A binder to this site on the maize RNA-polymerase-subunit kinase had to cover nonpolar side chains on several helices while accommodating the charged residues and exposed loop backbone around them. The binder was a 123-residue nanobody, numbered sequentially along its chain, as was the target. All structures and outcomes came from computation, not from experiment.

Target sequence: MSSNLYLVFEYMEHDLAGLAATPGLKFSEPQVKCYMQQLLSGLDHCHNRGVLHRDIKGANLLLDNNGILKIADFGLATFFNPKQKQHLTSRVVTLWYRPPELLLGATNYGAAVDLWSVDCILAELLSGKPIMPGRTEVEQLHKFFKLCSSPSEEF

Starting nanobody: QVQLVESGGGLVQAGGSLRLSCAASGATSSLNVRTWFRQAPGKEREFVAAVNPENGKKTYLPSVKGRFTISRDNAKNTVYLQMSSLKPEDTAVYYCGGMRFPSLTGRLFLLYWGQGTQVTVSS

Predicted starting complex, target first:
């Protein structure tokens, strides 16, 4: 008898991208903090179990009317082992949320790829618009390098 | 800990060619990508080209694609930028760079720069 994996989804009224695009709607700082805490908690759960999501973006963050956030769409997810060199595809993550190492062809990467996307979402929620809305991989890299300061940066 | 030294700049006529070199020393095994940037007078520094030594992936600024070629010599820890069909708009100080990606458990990018080499393209 084979094991089956079932993904069970609760009904969720909204996604974060759809809500953020609502005319006149502004998230308060406490709302942003609450959403980010839930997102990071959910990702920590995945990463501790060896799962990379690889497509974190507002459209994949579902919200109910009670302010509960859930991560959806694991279609690009993979298992990873931080103790082993791996050969993972670099052609993942939606372009605007894709970290520089993937744009530059890394095939051995970890949780930082999801956390980069989280930081892009945070910046987007605070400013009201995407931080790096590139149209091509090269344009995306250019936007990243324009944001860089000093020789050592922590994201 | 990583030192990058550019050479090969100079004065060249429009339509001409130059080959820039970037020698790396120190903890060079920590570099995941080798890059070139340039800065024209009064402008921001801009990305020109990158190569990932592990898989050979090359990336170019659109305005130089087809005219510039990034390449490497692993034995000499040296990266080159072959510039052809040069235009006055290519006049800039060219900087060699190197990037270290985050470790599997870390989040830090490190970006290293050389001191630059002047390229001047006369019309």
């Amino acid at each position: 008898m084979s094991s089956n994996l079932y993904l069970v989804f609760e009904y969720m009224e909204h996604d974060l991208a759809g809500l953020a695009a609502t005319p006149g709607l502004k998230f308060s700082e406490p709302q942003v903090k609450c959403y980010m805490q839930q997102l990071l908690s959910g990702l920590d759960h995945c990463h501790n179990r060896g799962v990379l999501h690889r497509d974190i973006k507002g459209a994949n963050l579902l919200l109910d009317n009670n302010g509960i956030l859930k991560i959806a769409d694991f279609g690009l997810a993979t298992f990873f082992n931080p103790k082993q060199k791996q050969h993972l595809t670099s052609r993942v993550v939606t372009l605007w949320y894709r970290p520089p190492e993937l744009l530059l062809g890394a095939t051995n990467y970890g949780a930082a790829v999801d956390l980069w996307s989280v930081d892009c979402i945070l910046a987007e929620l605070l400013s009201g618009k995407p931080i790096m809305p590139g149209r091509t991989e090269v344009e995306q890299l250019h936007k990243f390098f324009k944001l860089c300061s000093s020789p050592s940066e922590e994201f | 800990q990583v030192q990058l030294v550019e050479s090969g700049g100079g004065l060249v006529q429009a339509g001409g060619s130059l080959r820039l070199s970037c020698a790396a020393s120190g903890a060079t095994s920590s570099l995941n990508v080798r890059t070139w940037f340039r800065q024209a007078p009064g402008k921001e520094r801009e990305f020109v080209a990158a190569v990932n030594p592990e898989n050979g992936k090359k990336t170019y600024l659109p305005s130089v694609k087809g005219r510039f070629t990034i390449s490497r010599d692993n034995a000499k820890n040296t990266v080159y930028l072959q510039m052809s069909s040069l235009k006055p708009e290519d006049t800039a100080v060219y900087y060699c760079g190197g990037m270290r990606f985050p470790s599997l458990t870390g989040r830090l990018f490190l970006l290293y720069w050389g001191q630059g080499t002047q390229v001047t393209v006369s019309s």

Each variant was made from, and compared with, the best design so far, termed the parent. Replaced residues always belong to the binder, and their partners are marked as the target's.

## Variant 1

The variant with tyrosine in place of Phe109, in CDR3, was predicted to be an improved binder. The ring still lay against target Pro100, Glu101 and Trp116 and now also hydrogen-bonded to that glutamate, suggesting that the hydroxyl added a polar interaction without sacrificing packing. Binder Leu104 also gained a backbone hydrogen bond to target Ala111. This variant became the parent.

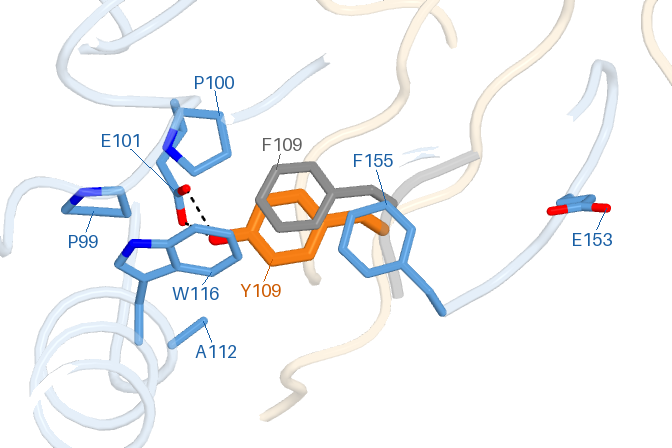
Tyrosine (orange) in place of Phe109 (gray), with target residues in blue, including Pro100, Glu101 and Trp116. Dashes in these pictures mark polar contacts in a single prediction; a bond that most other predictions lack is treated as absent in the text.

## Variant 2

With phenylalanine in place of Leu104 and leucine in place of Tyr109, the complex showed greatly impaired predicted binding. Leu109 reached only target Pro100, losing the ring's other contacts and its hydrogen bond. Phe104, also in CDR3, traded target Asn108 and Ala111 for Lys83 and Gln84, and the salt bridge from binder Glu54 to target Lys85 disappeared. Either replacement could have contributed.

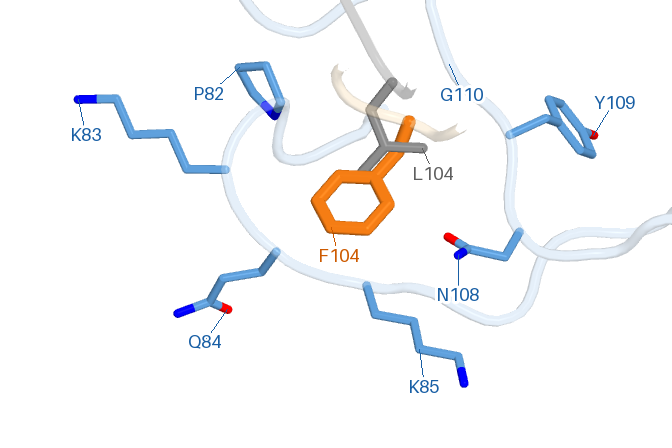
Phenylalanine in place of Leu104, near target Pro82, Lys83, Gln84 and Tyr109.

## Variant 3

Placing phenylalanine at Val33, serine at Asn52, phenylalanine at Thr59 and methionine at Tyr109 was expected to compromise binding severely. The new rings added packing on target Phe145 and Leu141. However, Met109 lost target Glu101 and Trp116, and Ser52 in CDR2 kept only one of the asparagine's backbone partners, target Leu104. The added nonpolar contact apparently could not offset these losses.

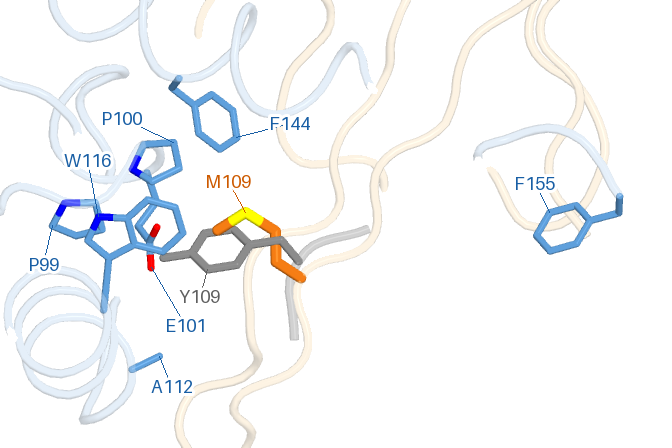
Methionine in place of Tyr109, near target Pro100, Glu101, Trp116 and Phe144.

## Variant 4

Glutamate in place of Phe101 and isoleucine in place of Leu104 lowered predicted affinity sharply. The CDR3 phenylalanine had covered target Glu101, Leu104 and Ala106, whereas the new acid touched only target Glu101, probably an unfavorable pairing of like charges. Ile104 reached target Phe80 but lost target Tyr109 and the backbone bond to Ala111.

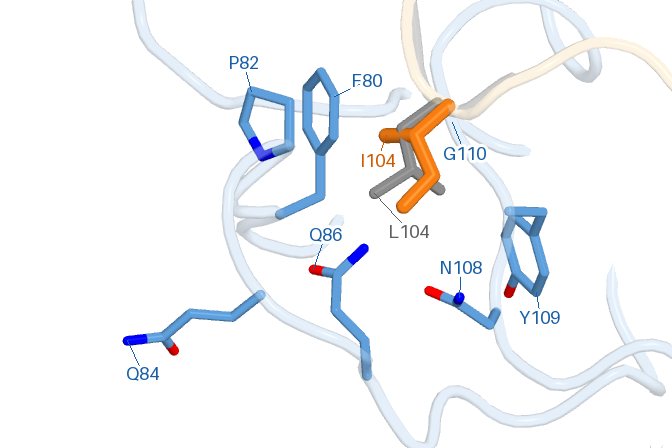
Isoleucine in place of Leu104, near target Phe80, Pro82, Asn108 and Tyr109.

## Variant 5

The variant with tryptophan in place of both Val33 and Arg107, and arginine in place of both Leu108 and Leu111, was modelled as a much poorer binder. Trp107 lost the arginine's packing on target Leu115 and found no stable partner. Arg111 left target Phe145 for Cys148, plausibly because a charge suited that aromatic surface poorly. The Glu54 salt bridge to the target was also lost.

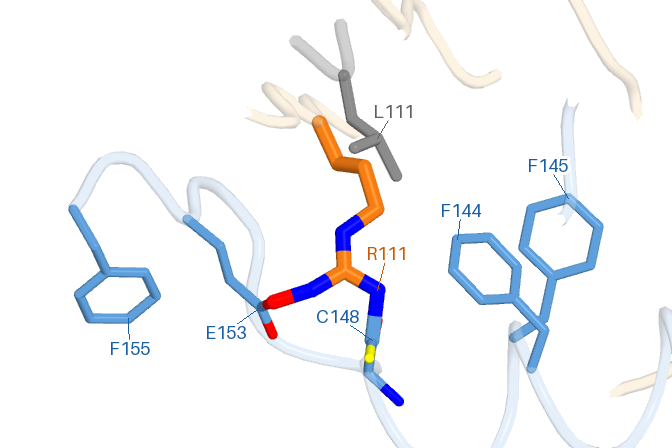
Arginine in place of Leu111, near target Phe144, Phe145 and Cys148.

## Variant 6

With arginine in place of Glu54, the complex showed impaired predicted binding. The CDR2 glutamate had formed a salt bridge with target Lys85, while the arginine made no lasting contact. The backbone bond to target Ala111 also went. This single replacement suggested that an acid was preferred beside the target lysine.

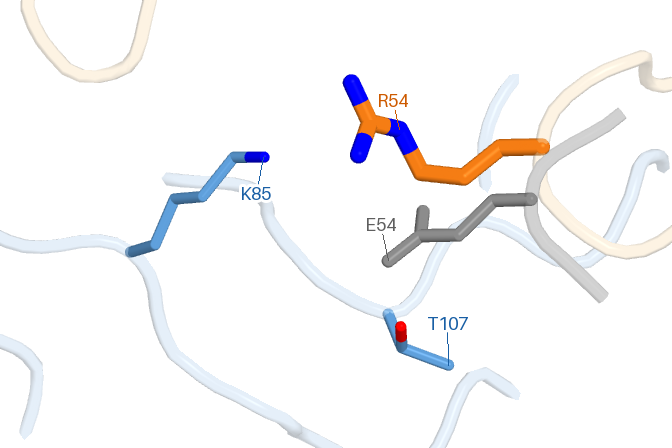
Arginine in place of Glu54, near target Lys85 and Thr107.

## Variant 7

Arginine in place of Asn55, isoleucine in place of Lys57, proline in place of Tyr109 and histidine in place of Leu111 were expected to weaken binding greatly. CDR2 lost hydrogen bonds to the backbone of target Gly105 and Leu103 and a salt bridge to target Glu137. Pro109 gave up target Pro100 and Glu101, and His111 left target Phe145. The binder also shifted on the target, obscuring individual effects.

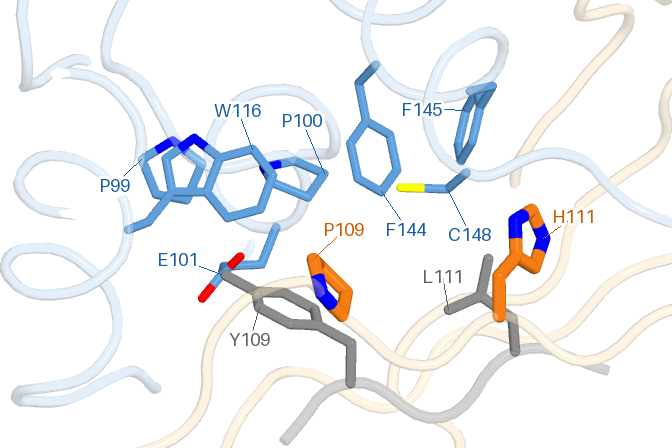
Proline in place of Tyr109 and histidine in place of Leu111, near target Pro100, Trp116, Phe144 and Phe145.

## Variant 8

Glutamate in place of Thr35, arginine in place of Asn52, serine in place of Pro102 and isoleucine in place of Leu108 reduced predicted affinity drastically. The complex could not be modelled reliably, so the new contacts were unknown. In the parent, Asn52 had hydrogen-bonded to the backbone of target Leu104 and Gly105, and Pro102 had rested on target Ala112. Disturbing either might have mattered.

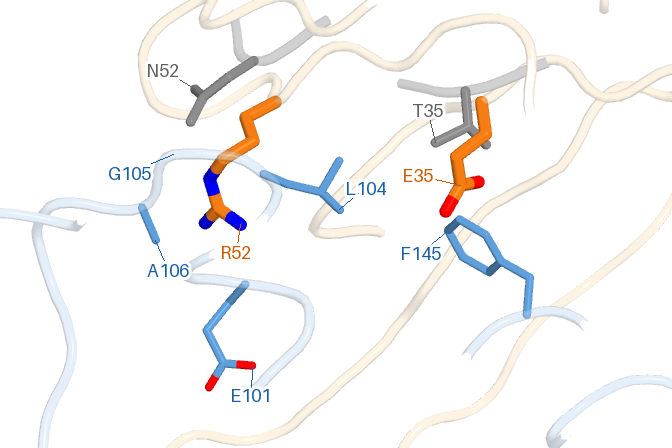
Arginine in place of Asn52 and glutamate in place of Thr35, with target Leu104, Gly105 and Phe145.

## Variant 9

The variant with arginine in place of Leu104 and leucine in place of Tyr109 was predicted to be a compromised binder. Leu109 again touched only target Pro100. Arg104 kept the leucine's packing partners and hydrogen-bonded to target Asn108 and the backbone of target Pro82 and Gln84. The decline was smaller than in variant 2, suggesting that, alongside Leu109, arginine suited this polar loop better than phenylalanine.

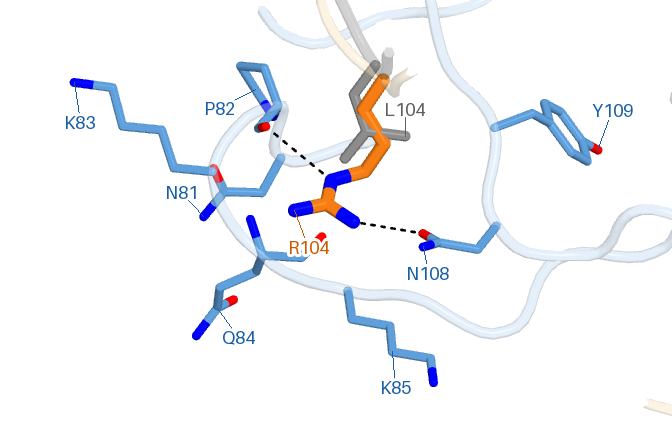
Arginine in place of Leu104, near target Pro82, Gln84 and Asn108.

## Variant 10

With tryptophan in place of Phe101, the complex showed essentially unchanged predicted binding. The larger ring covered the same target residues, Glu101, Leu104 and Ala106, so either aromatic appeared adequate. The backbone bond to target Ala111 vanished without evident cost. The parent was retained.

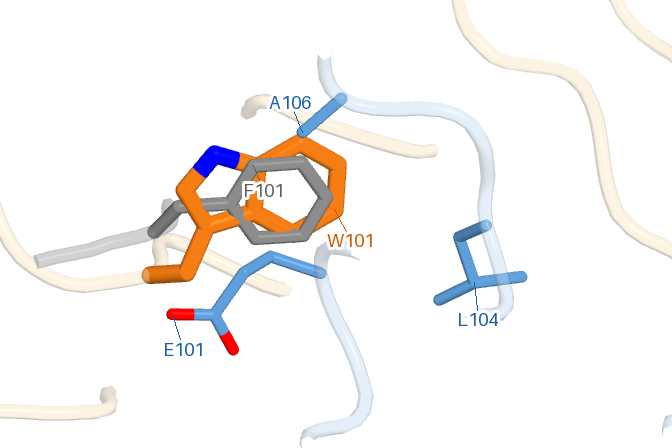
Tryptophan in place of Phe101, near target Glu101, Leu104 and Ala106.

## Variant 11

Threonine in place of Lys58, tryptophan in place of Phe101, glutamate in place of Leu108 and isoleucine in place of Leu111 were expected to improve binding. Where the CDR3 leucine had met only target Phe145, Ile111 met Phe144, Phe145 and Cys148. Binder Trp113 also settled onto target Phe145 as binder Phe47 left it. Positions 58 and 108 had no stable partners, and Trp101 alone had been neutral, so better packing around Ile111 was a plausible but unproven cause. All four replacements entered the new parent.

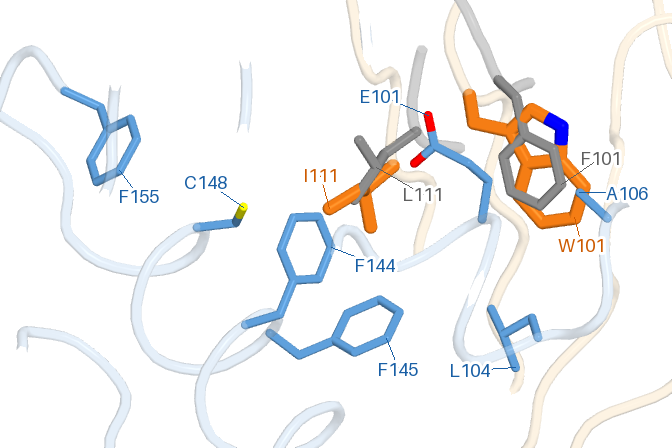
Isoleucine in place of Leu111 and tryptophan in place of Phe101, near target Leu104, Phe144, Phe145 and Cys148.

## Variant 12

Glutamine in place of Thr59, proline in place of Leu104, aspartate in place of Gly106 and histidine in place of Tyr109 lowered predicted affinity. His109 preserved the hydrogen bond to target Glu101 and most of the packing, and Gln59 gained hydrogen bonds to target Glu137 and the Leu103 backbone. Pro104, however, lost target Pro82, Asn108 and Tyr109, which may have outweighed those gains. Asp106 found no partner.

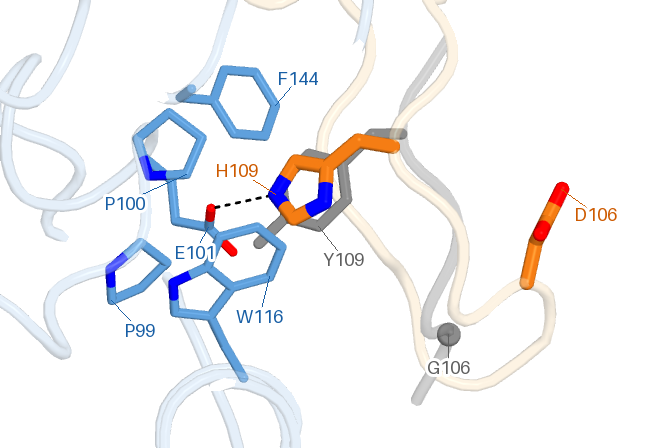
Histidine in place of Tyr109 and aspartate in place of Gly106, with target Pro100, Glu101, Trp116 and Phe144.

## Variant 13

The variant with methionine in place of Ala50 and serine in place of Glu54, Lys57 and Thr105 was modelled as a severely compromised binder. Met50 packed on target Leu104, but none of the serines held a contact. Losing the salt bridge to target Lys85 probably contributed, as in variant 6, although the contacts did not explain the larger decline.

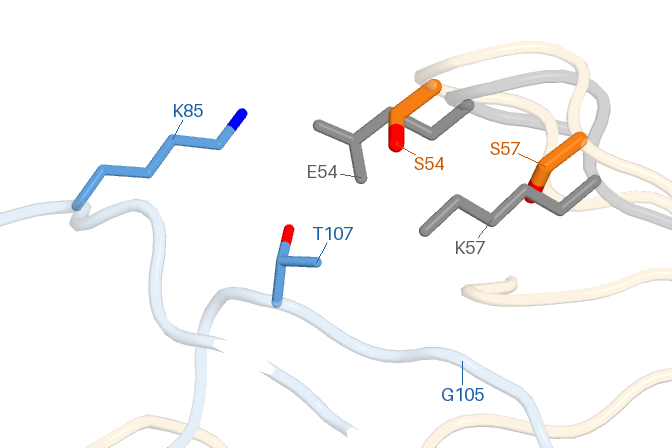
Serine in place of Glu54 and Lys57, near target Lys85, Gly105 and Thr107.

## Variant 14

With leucine in place of Glu108 and lysine in place of Leu110, the complex showed about the same predicted binding. Neither CDR3 position engaged the target consistently before or after, which probably explained the tolerance of altered charge. The parent was kept.

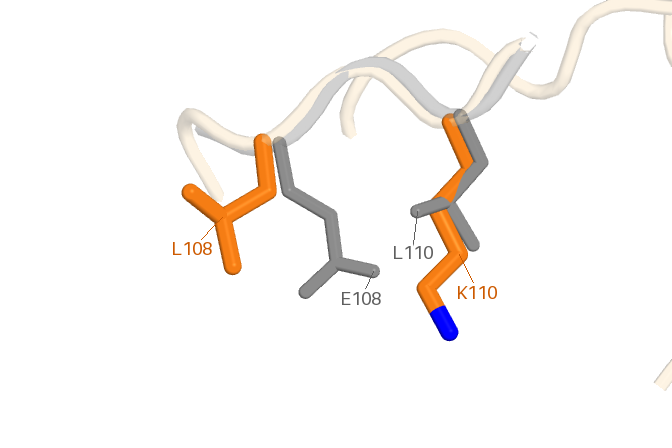
Lysine in place of Leu110 and leucine in place of Glu108, with no target residue near enough to draw.

## Variant 15

Isoleucine in place of Trp101 and asparagine in place of Tyr109 were expected to impair binding greatly. No dependable arrangement of the complex emerged. The parent's two rings had flanked target Glu101 and between them covered target Pro100, Leu104, Ala106, Trp116 and Phe144, so removing both may have left CDR3 poorly anchored.

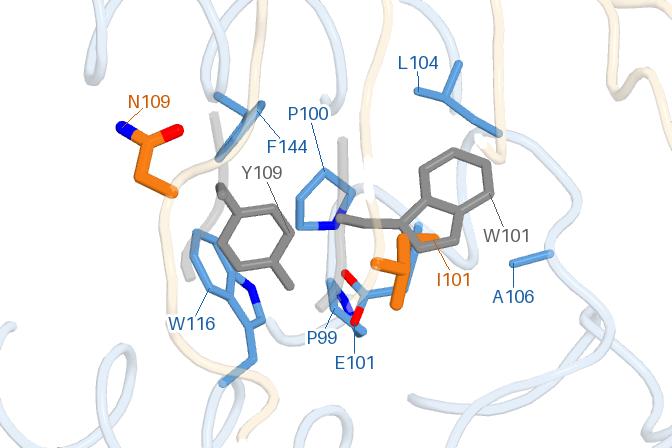
Asparagine in place of Tyr109 and isoleucine in place of Trp101, with target Pro100, Glu101, Leu104 and Trp116.

## Variant 16

Aspartate in place of Asn55 and methionine in place of Tyr109 decreased predicted affinity. Position 55 only grazed target Gly105 in either form. Met109 retained target Pro100 and Phe144 but lost Trp116 and Glu101, including the hydrogen bond, making it the likelier cause.

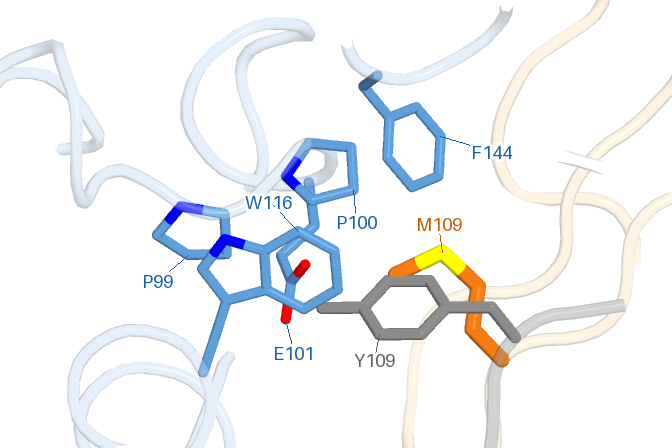
Methionine in place of Tyr109, near target Pro100, Glu101, Trp116 and Phe144.

## Variant 17

The variant with histidine in place of Asn55 and tyrosine in place of Leu104 was predicted to be roughly equivalent to the parent. His55 hydrogen-bonded to the backbone of target Gly105. Tyr104 exchanged target Asn108 and Tyr109 for Phe80 and Gly110 and made backbone bonds to target Ala111 and Ala112, while binder Arg107 left target Leu115. Gains and losses seemed to balance, and the parent stood.

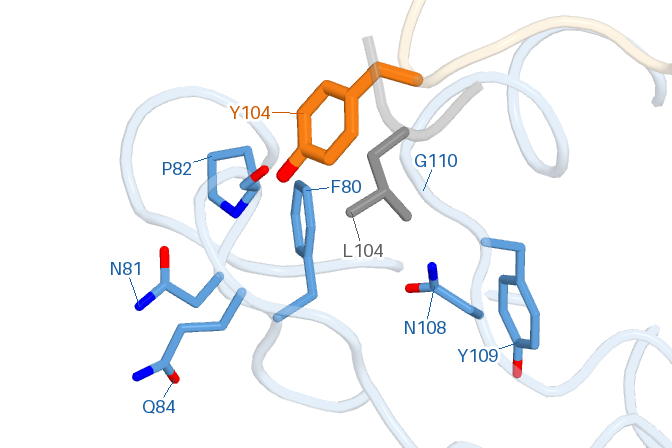
Tyrosine in place of Leu104, near target Phe80, Pro82 and Gly110.

## Variant 18

With alanine in place of Val33 and leucine in place of Met99, the complex showed improved predicted binding. Leu99, in CDR3, met the same target residues as methionine, Pro100, Phe144 and Phe145, while Ala33, in CDR1, largely withdrew from target Leu104. The contacts did not account for the gain. Both replacements were carried forward.

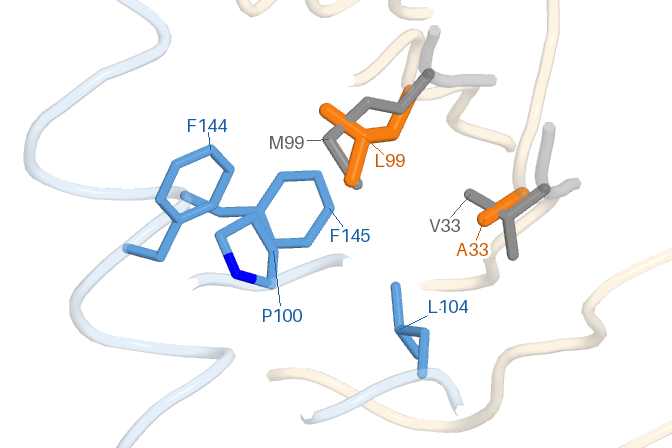
Leucine in place of Met99 and alanine in place of Val33, near target Pro100, Leu104, Phe144 and Phe145.

## Final design and site preferences

Variant 18 was the best design overall, with a confidently modelled interface and much better predicted binding than the starting nanobody. It carried Ala33, Thr58, Leu99, Trp101, Glu108, Tyr109 and Ile111.

Final nanobody: QVQLVESGGGLVQAGGSLRLSCAASGATSSLNARTWFRQAPGKEREFVAAVNPENGKTTYLPSVKGRFTISRDNAKNTVYLQMSSLKPEDTAVYYCGGLRWPSLTGREYLIYWGQGTQVTVSS

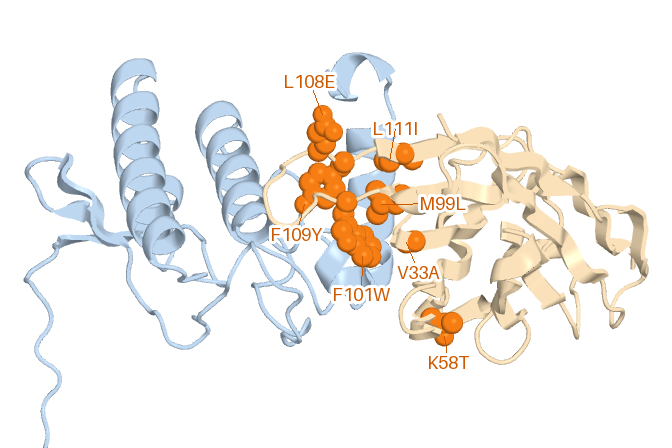
The final complex, with the target pale blue, the binder pale orange and side chains that differ from the start as orange spheres.

The predictions favored two CDR3 rings around target Glu101: tyrosine at 109, which combined packing with a hydrogen bond, and phenylalanine or tryptophan at 101. They also favored nonpolar cover for the target's Phe144 and Phe145 patch, supplied by Leu99, Ile111 and the framework residues Phe37 and Trp113.

Around this core, the preferred design kept Glu54 opposite target Lys85, Arg107 opposite target Asp119, and Asn52 and Asn55 hydrogen-bonded to the backbone of target Leu104 and Gly105. Leucine at binder position 104 served the target loop at Pro82, and tyrosine was tolerated there alongside His55. Positions 108 and 110 appeared permissive.

The predictions disfavored reversing the charge at 54. On the less direct evidence of combined replacements, they also argued against nonaromatic residues at 101 or 109, arginine or histidine at 111, proline at 104, and tryptophan or phenylalanine at 33.